Q: A tryptophan sits in a loop at this site on the target, a GIY-YIG nuclease family protein from Gammaproteobacteria. How does a helical minibinder of 81 residues meet it?

Target: MNISLARLDAREKWSVYLILASDTSLYCGITNDVERRFKQHQTGKGAKYFRGRQPVKVAWQLNNLTHRQAAAIEPKIKKLSRKRKCQLVNQQSNYSELEQILATK

Starting binder: NKYIKIMEKAVEELGKEGGASAKTVREIGRAIRKGKSPEEMRSLLLDQMHEASMRQDPKAMDLVEDVRDELYELMEEEEEQ

A model of the two together, with the target as the first chain:
């Protein structure tokens, strides 16, 4: 039994996510624990974005990323049009499919 | 500079929780007062996220995630002008 599993998980357990908000917008963030962060957004202890909008659900997430991968992806997703963010959600895109969407403008 | 003033206010409000978050607040605040560019701030915030994750400090993670969101919103507004 590897005692360090929790630490290894923390190093390699980064996620990029899209949360559907009550105004139909899609909020992009990164975290090492999507459940914890969603609950914080839900209870008013998260981003200011959700002080006037209720988080409805995690519409899409991409897990098991390194910190570097998640950090590189986040700004690119934030710059996507709503239509392209919806494409990620509707297709439940994996990493390879995400890269194709980011490459096509 | 509006960017600096808005970032200082955001960090001050988010940093009132104390503890390990206080160290993160001081590092971010120091960088803002030194006039680091938005790109330099993005790099520093990524380092702070990594450090918070490695020490398993979810309050610092939350702080840095919130500050990153504010930074991205400000950068998008400036690019539209």
């Amino acid at each position: 039994m590897n005692i360090s599993l929790a630490r290894l998980d923390a190093r390699e357990k980064w996620s990029v996510y899209l949360i559907l908000a009550s105004d139909t917008s899609l909020y992009c963030g990164i975290t090492n624990d999507v459940e914890r962060r969603f609950k914080q957004h839900q209870t008013g202890k998260g981003a200011k974005y959700f002080r006037g909008r209720q988080p409805v659900k995690v519409a899409w997430q991409l897990n098991n990323l390194t910190h570097r991968q998640a950090a590189a992806i986040e700004p690119k997703i934030k710059k996507l049009s709503r239509k392209r963010k919806c494409q990620l959600v509707n297709q439940q895109s994996n990493y390879s499919e995400l890269e194709q969407i980011l490459a096509t403008k | 500079n509006k960017y600096i003033k808005i970032m200082e206010k955001a960090v001050e409000e988010l940093g009132k929780e104390g503890g390990a978050s206080a160290k993160t607040v001081r590092e971010i605040g120091r960088a803002i007062r030194k006039g680091k560019s938005p790109e330099e701030m993005r790099s520093l915030l990524l380092d702070q996220m990594h450090e918070a994750s490695m020490r398993q400090d979810p309050k610092a993670m939350d702080l840095v995630e919130d500050v990153r969101d504010e930074l991205y919103e400000l950068m998008e507004e400036e690019e539209e002008q």

A: The binder's third helix lies against that residue, Trp14, and the target's His67 and Ala71. Its fourth helix runs from Trp14 past the target's Arg36 and Arg37 to Glu74 and Lys78. All structures and outcomes here are computed, so they may be mistaken.

Q: Each round changes the incumbent, the best design so far. What does M49Y/E79Y do?

A: It scores below the starting design. The binder's Met49 rests on the target's Trp14 and Ile30, while its Glu79 has no lasting contact. The variant cannot be placed reliably. A rigid ring may fit poorly where flexible methionine sits, but the changes are not separated.

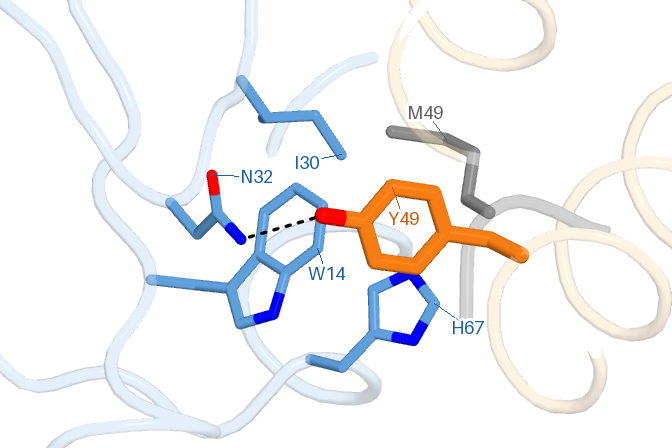
M49Y near the target's Trp14, Ile30 and His67, with the old side chain gray, the new one orange and target residues blue. The close-ups each come from a single predicted structure, whose polar contacts are dashed; a bond that most other predictions lack is treated as absent in the text.

Q: What about L44R/Q56G?

A: Predicted binding is stronger, and this becomes the incumbent. Binder position 44, in the third helix, stays clear of the target, and the loop residue Gln56 only grazes the target's Ala6 before glycine replaces it. Elsewhere, the binder's Met61 gains contact with the target's Asn32. A more pliable loop might help the helices settle, though the contacts leave the cause open.

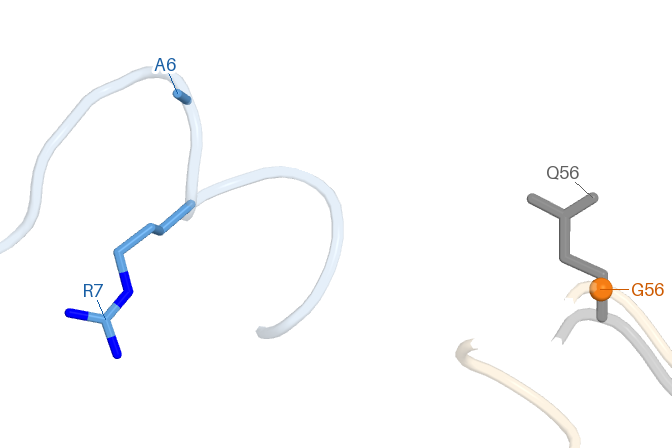
Q56G beside the target's Ala6 and Arg7.

Q: And S53A/Y72R?

A: The pair scores below the incumbent, and its position on the target is uncertain. The binder's Ser53 touches the target's Trp14 and hydrogen bonds to Asn32, which alanine's side chain cannot do. The binder's Tyr72 lies across the target's Glu74, Pro75 and Lys78, where arginine would bring positive charge near the lysine. Either change could be responsible.

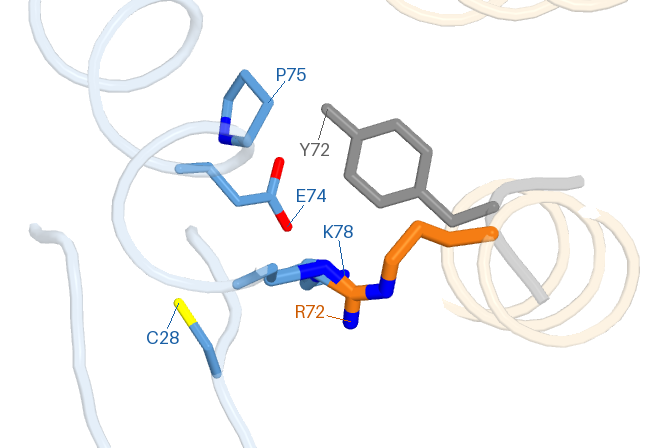
Y72R with the target's Glu74, Pro75 and Lys78.

Q: How does S53M fare?

A: The modelled interaction gets much weaker, with no dependable pose. Methionine, like alanine, lacks the hydroxyl that bonds to the target's Asn32, and it adds bulk beside Trp14. This spot on the third helix seems to suit a small polar residue.

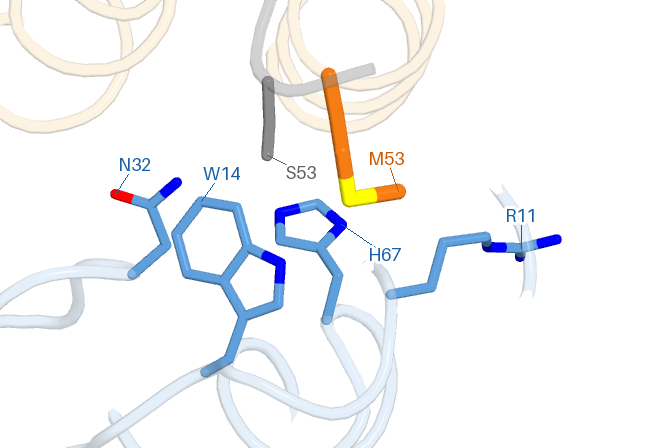
S53M near the target's Trp14 and Asn32.

Q: What happens with D62E/E65M, on the fourth helix?

A: It scores far below the incumbent. The binder's Asp62 forms a salt bridge with the target's Arg36 and a hydrogen bond with Gln40, and its Glu65 pairs with Arg37. One acid grows longer and the other loses its charge. Both could disturb the fit to these arginines, but no trustworthy pose shows how.

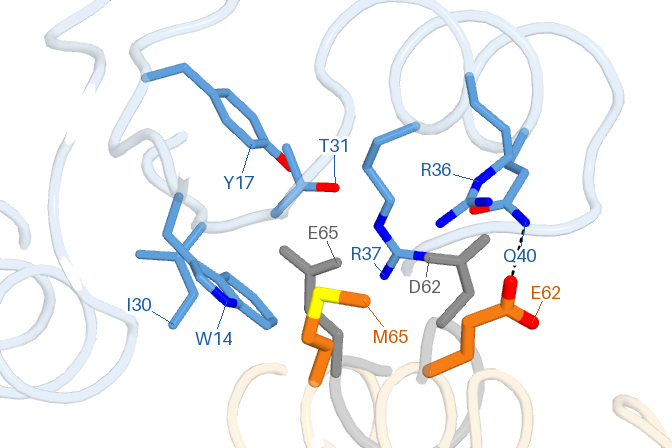
D62E/E65M facing the target's Arg36, Arg37 and Gln40.

Q: And E65P?

A: Predicted binding is far weaker, and the binder finds no convincing placement. The salt bridge to the target's Arg37 cannot form. Proline also lacks the backbone NH that a helix needs, so it probably distorts the fourth helix in the middle of the interface.

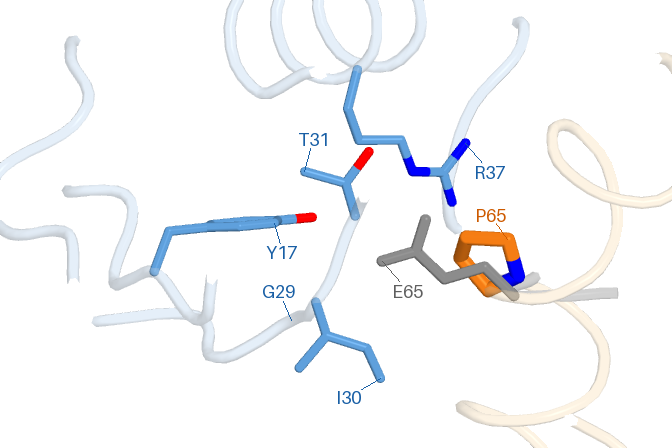
E65P near the target's Ile30, Thr31 and Arg37.

Q: What does H50G do?

A: The modelled interaction gets weaker. The binder's His50 leans on the target's His67, and glycine leaves no side chain to do so. It may also loosen the third helix, though the pose is too uncertain to tell these effects apart.

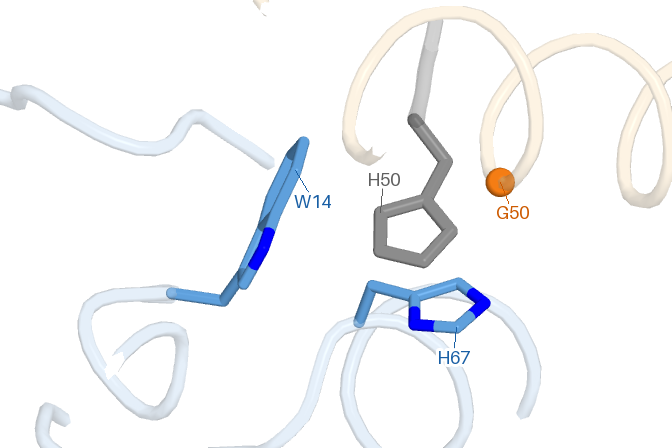
H50G with the target's Trp14 and His67.

Q: How about E13N/D69E?

A: It scores level with the incumbent, which stays. Binder position 13, in the first helix, has no regular target contact either way. The binder's Asp69 hydrogen bonds to the target's Tyr27 and sits near the like-charged Glu74. Glutamate keeps that bond, nestles against Tyr27 and Ala47, and forms a salt bridge with Arg37, yet the added contacts bring no net gain.

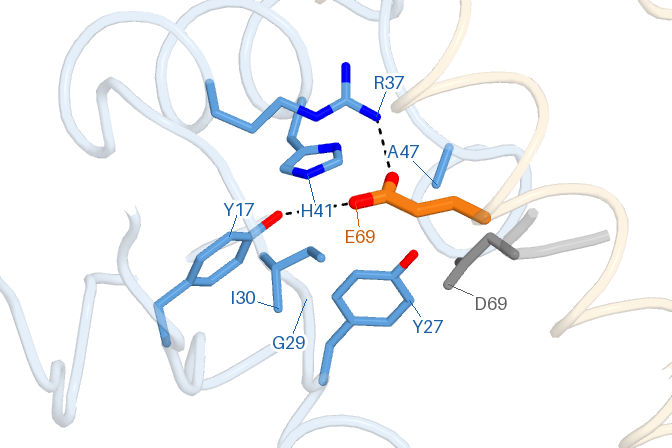
D69E among the target's Tyr27, Arg37 and Ala47.

Q: And E13K/D66Q?

A: Predicted binding is essentially unchanged, so neither change is kept. The binder's Lys13 stays away from the target. On the fourth helix, Asp66's salt bridge with the target's Arg37 gives way to a hydrogen bond from Gln66 to the backbone of the target's Lys45. One polar contact may compensate for the other.

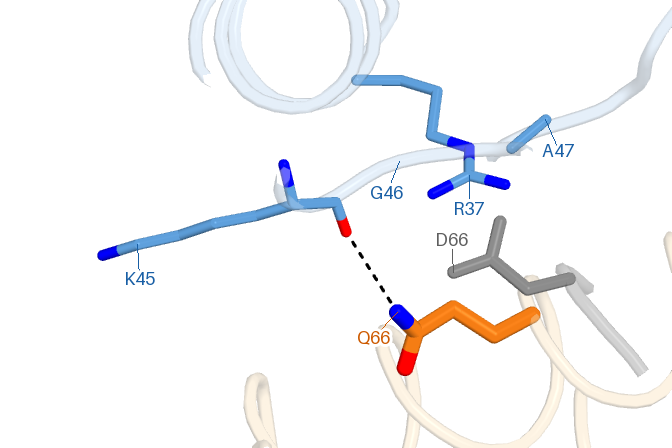
D66Q with the target's Arg37 and Lys45.

Q: What comes of M61F?

A: The modelled interaction gets much stronger, making this the incumbent. The binder's Met61 touches the target's Trp14 and Asn32, and phenylalanine holds both while reaching Thr31. A broad, rigid ring plausibly fills the space beside the tryptophan better. The binder's third helix adjusts too: Leu46 now meets Trp14, Ser53 no longer rests on it, and Met49 leaves the target's Ile30.

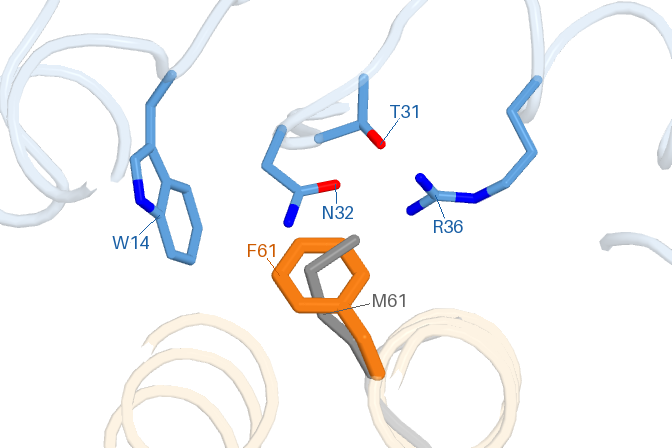
M61F against the target's Trp14, Thr31 and Asn32.

Q: What about E70K?

A: This scores far below the new incumbent, without a reliable pose. The binder's Glu70, on the fourth helix, only brushes the target's Lys48, so lost contact explains little. More likely, the charge reversal sets a lysine against an already positive part of the target.

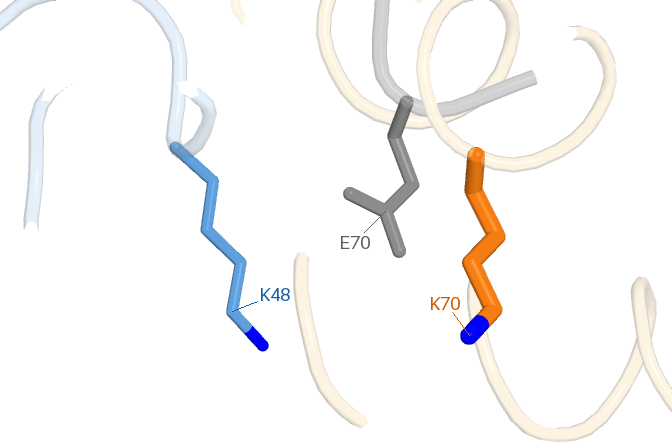
E70K near the target's Lys48.

Q: And D62E by itself?

A: Predicted binding is much weaker, and no clear pose emerges. The binder's Asp62 pairs with the target's Arg36 and both bonds to and lies against Gln40. Glutamate has the same charge with an extra methylene, so reach seems to matter here. This change alone could account for the D62E/E65M result.

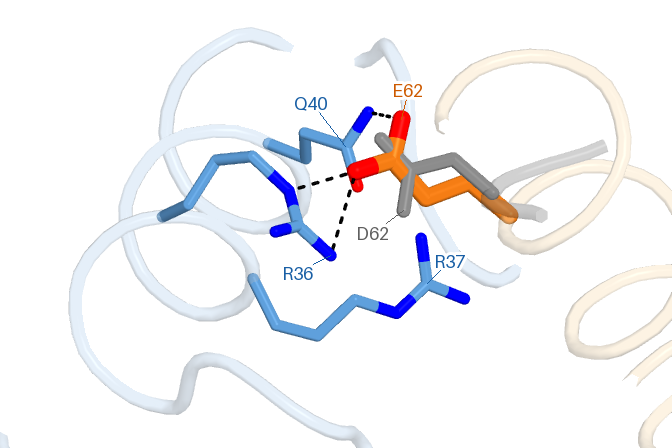
D62E facing the target's Arg36 and Gln40.

Q: How does E65Y/Y72W do?

A: The pair scores far below the incumbent. The binder's Glu65 hydrogen bonds to the target's Thr31 and pairs with Arg37, whereas Tyr65 bonds to the target's Tyr17 and lies on Ile30 and Arg37. The binder's Trp72 keeps the target's Pro75 and Lys78 but loses Glu74. The binder's Asp69 also gives up a salt bridge to Arg37, while its Glu70 settles against the target's Lys48. The larger rings may displace the helix, but their shares are unknown.

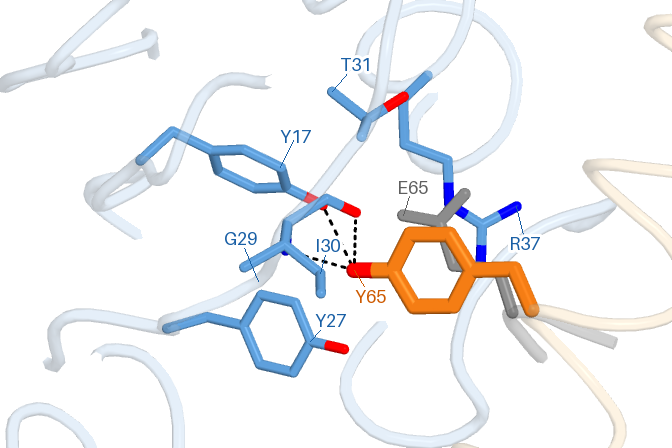
E65Y near the target's Tyr17, Ile30 and Arg37.

Q: What does P58N/E65S do?

A: It scores above the incumbent and takes its place. Early in the fourth helix, the binder's Pro58 rests on the target's Arg36, and asparagine keeps that contact while adding a hydrogen bond. Ser65 trades glutamate's salt bridge and Thr31 contacts for a hydrogen bond to the target's Arg37. The binder's His50 also reaches the target's Glu12. Position 65 evidently need not be acidic, perhaps because the binder's Asp66 and Asp69 also serve Arg37. The credit belongs to the pair.

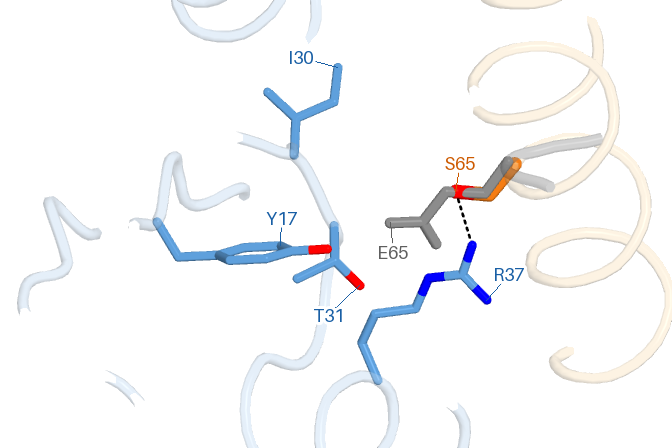
E65S with the target's Thr31 and Arg37.

Q: And F61V/S65A?

A: The modelled interaction gets weaker. The binder's Val61 still touches the target's Trp14 but misses Thr31 and Asn32, and Ala65 merely skims Arg37, without serine's hydrogen bond. The binder's Ser53 returns to Trp14 and its Asn58 bonds to Asn32, but its Leu46, His50 and Glu73 each lose an interaction. Both smaller side chains plausibly loosen the fit.

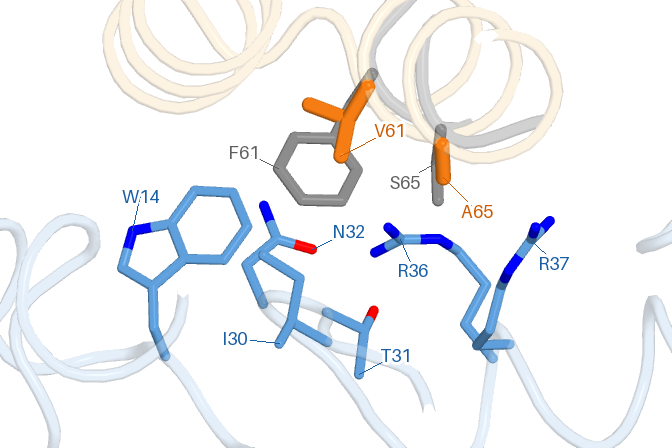
F61V/S65A with the target's Trp14, Thr31, Asn32 and Arg37.

Q: What happens with E17K?

A: Predicted binding stays about the same, and the incumbent remains. The binder's Glu17, in the first helix, forms a salt bridge with the target's Arg51, and lysine puts a like charge there instead. The contacts don't explain this tolerance, though flexible side chains at an interface's edge can often be shielded by water.

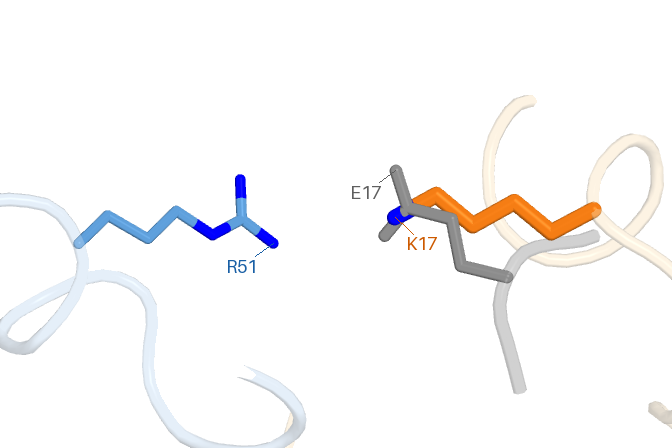
E17K near the target's Arg51, with the old binder laid onto the new pose.

Q: How about E73F?

A: It scores on a par with the incumbent and is not carried forward. The binder's Glu73, on the fourth helix, lies against the target's Tyr49 and hydrogen bonds to its backbone. Phenylalanine loses the bond but covers both Tyr49 and the target's Lys48, so extra packing may offset the loss.

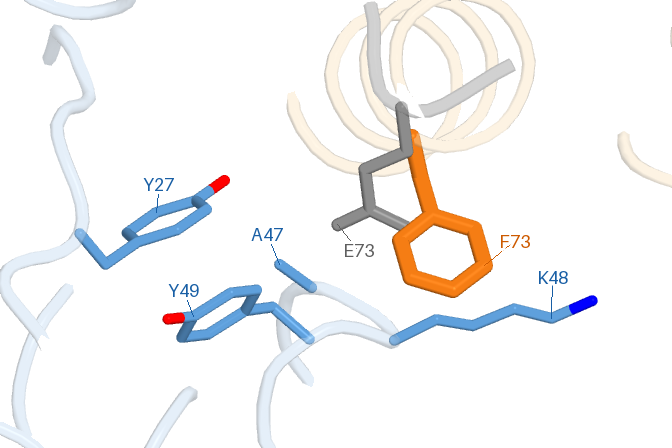
E73F beside the target's Lys48 and Tyr49.

Q: And I6K/Q48V?

A: The modelled interaction hardly changes, leaving the incumbent in place. Binder positions 6 and 48, in the first and third helices, make no lasting target contact before or after, which fits the neutral result.

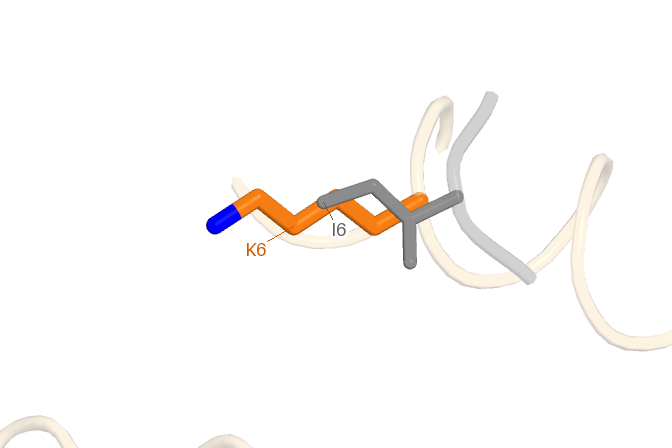
I6K, with no target residue close enough to draw.

Q: What does S21I/E51S do?

A: Predicted binding is weaker. Neither binder position, 21 in a loop or 51 in the third helix, holds a contact in either form. Yet the binder's Glu17 and Glu70 lose salt bridges to the target's Arg51 and Lys48, and its His50 leaves the target's Glu12. An indirect shift in the binder's shape or placement is possible, but the cause is unclear.

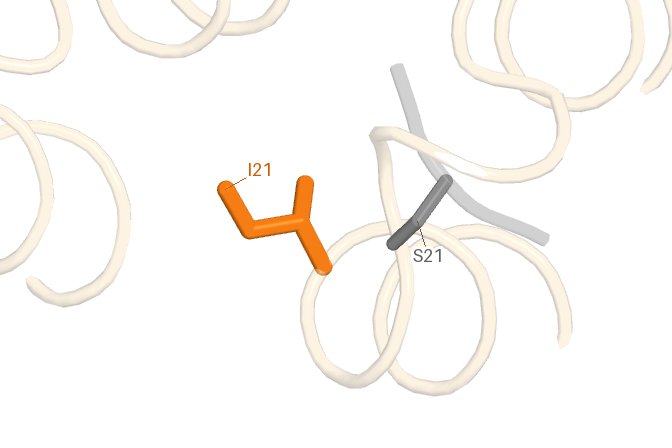
S21I, with the old binder laid onto the new pose and no target residue close enough to draw.

Q: Which design comes out best overall?

A: The one carrying L44R/Q56G/P58N/M61F/E65S. It scores far above the start, and its interface is predicted with confidence.

Final binder: NKYIKIMEKAVEELGKEGGASAKTVREIGRAIRKGKSPEEMRSRLLDQMHEASMRGDNKAFDLVSDVRDELYELMEEEEEQ

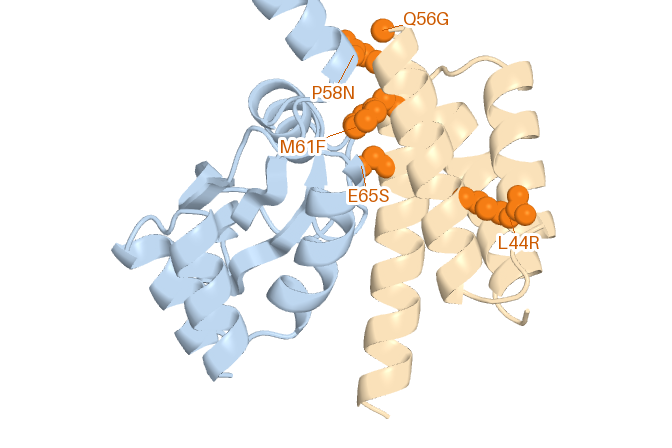
The whole final complex, with the target pale blue, the binder pale orange and side chains that differ from the start as orange spheres.

Q: What does this target want from a binder?

A: The predictions favor nonpolar packing around the target's Trp14. The binder's Phe61 is the clearest single gain, flanked by its Leu46 and Met49. They also favor keeping the binder's His50 against the target's His67, a small polar Ser53 for Asn32, and Tyr72 across Glu74, Pro75 and Lys78, although positions 49 and 72 are only changed alongside others.

Toward the target's Arg36, Arg37 and Lys48, they favor polar and acidic side chains of suitable length: aspartate at binder position 62, asparagine at 58 together with serine at 65, and glutamate at 70. Binder positions 17, 66, 69 and 73 appear more forgiving.

They disfavor methionine at 53, glycine at 50, the longer acid at 62, proline at 65 and lysine at 70. Pairs that enlarge the side chains at 65 and 72, or shrink those at 61 and 65, also score lower.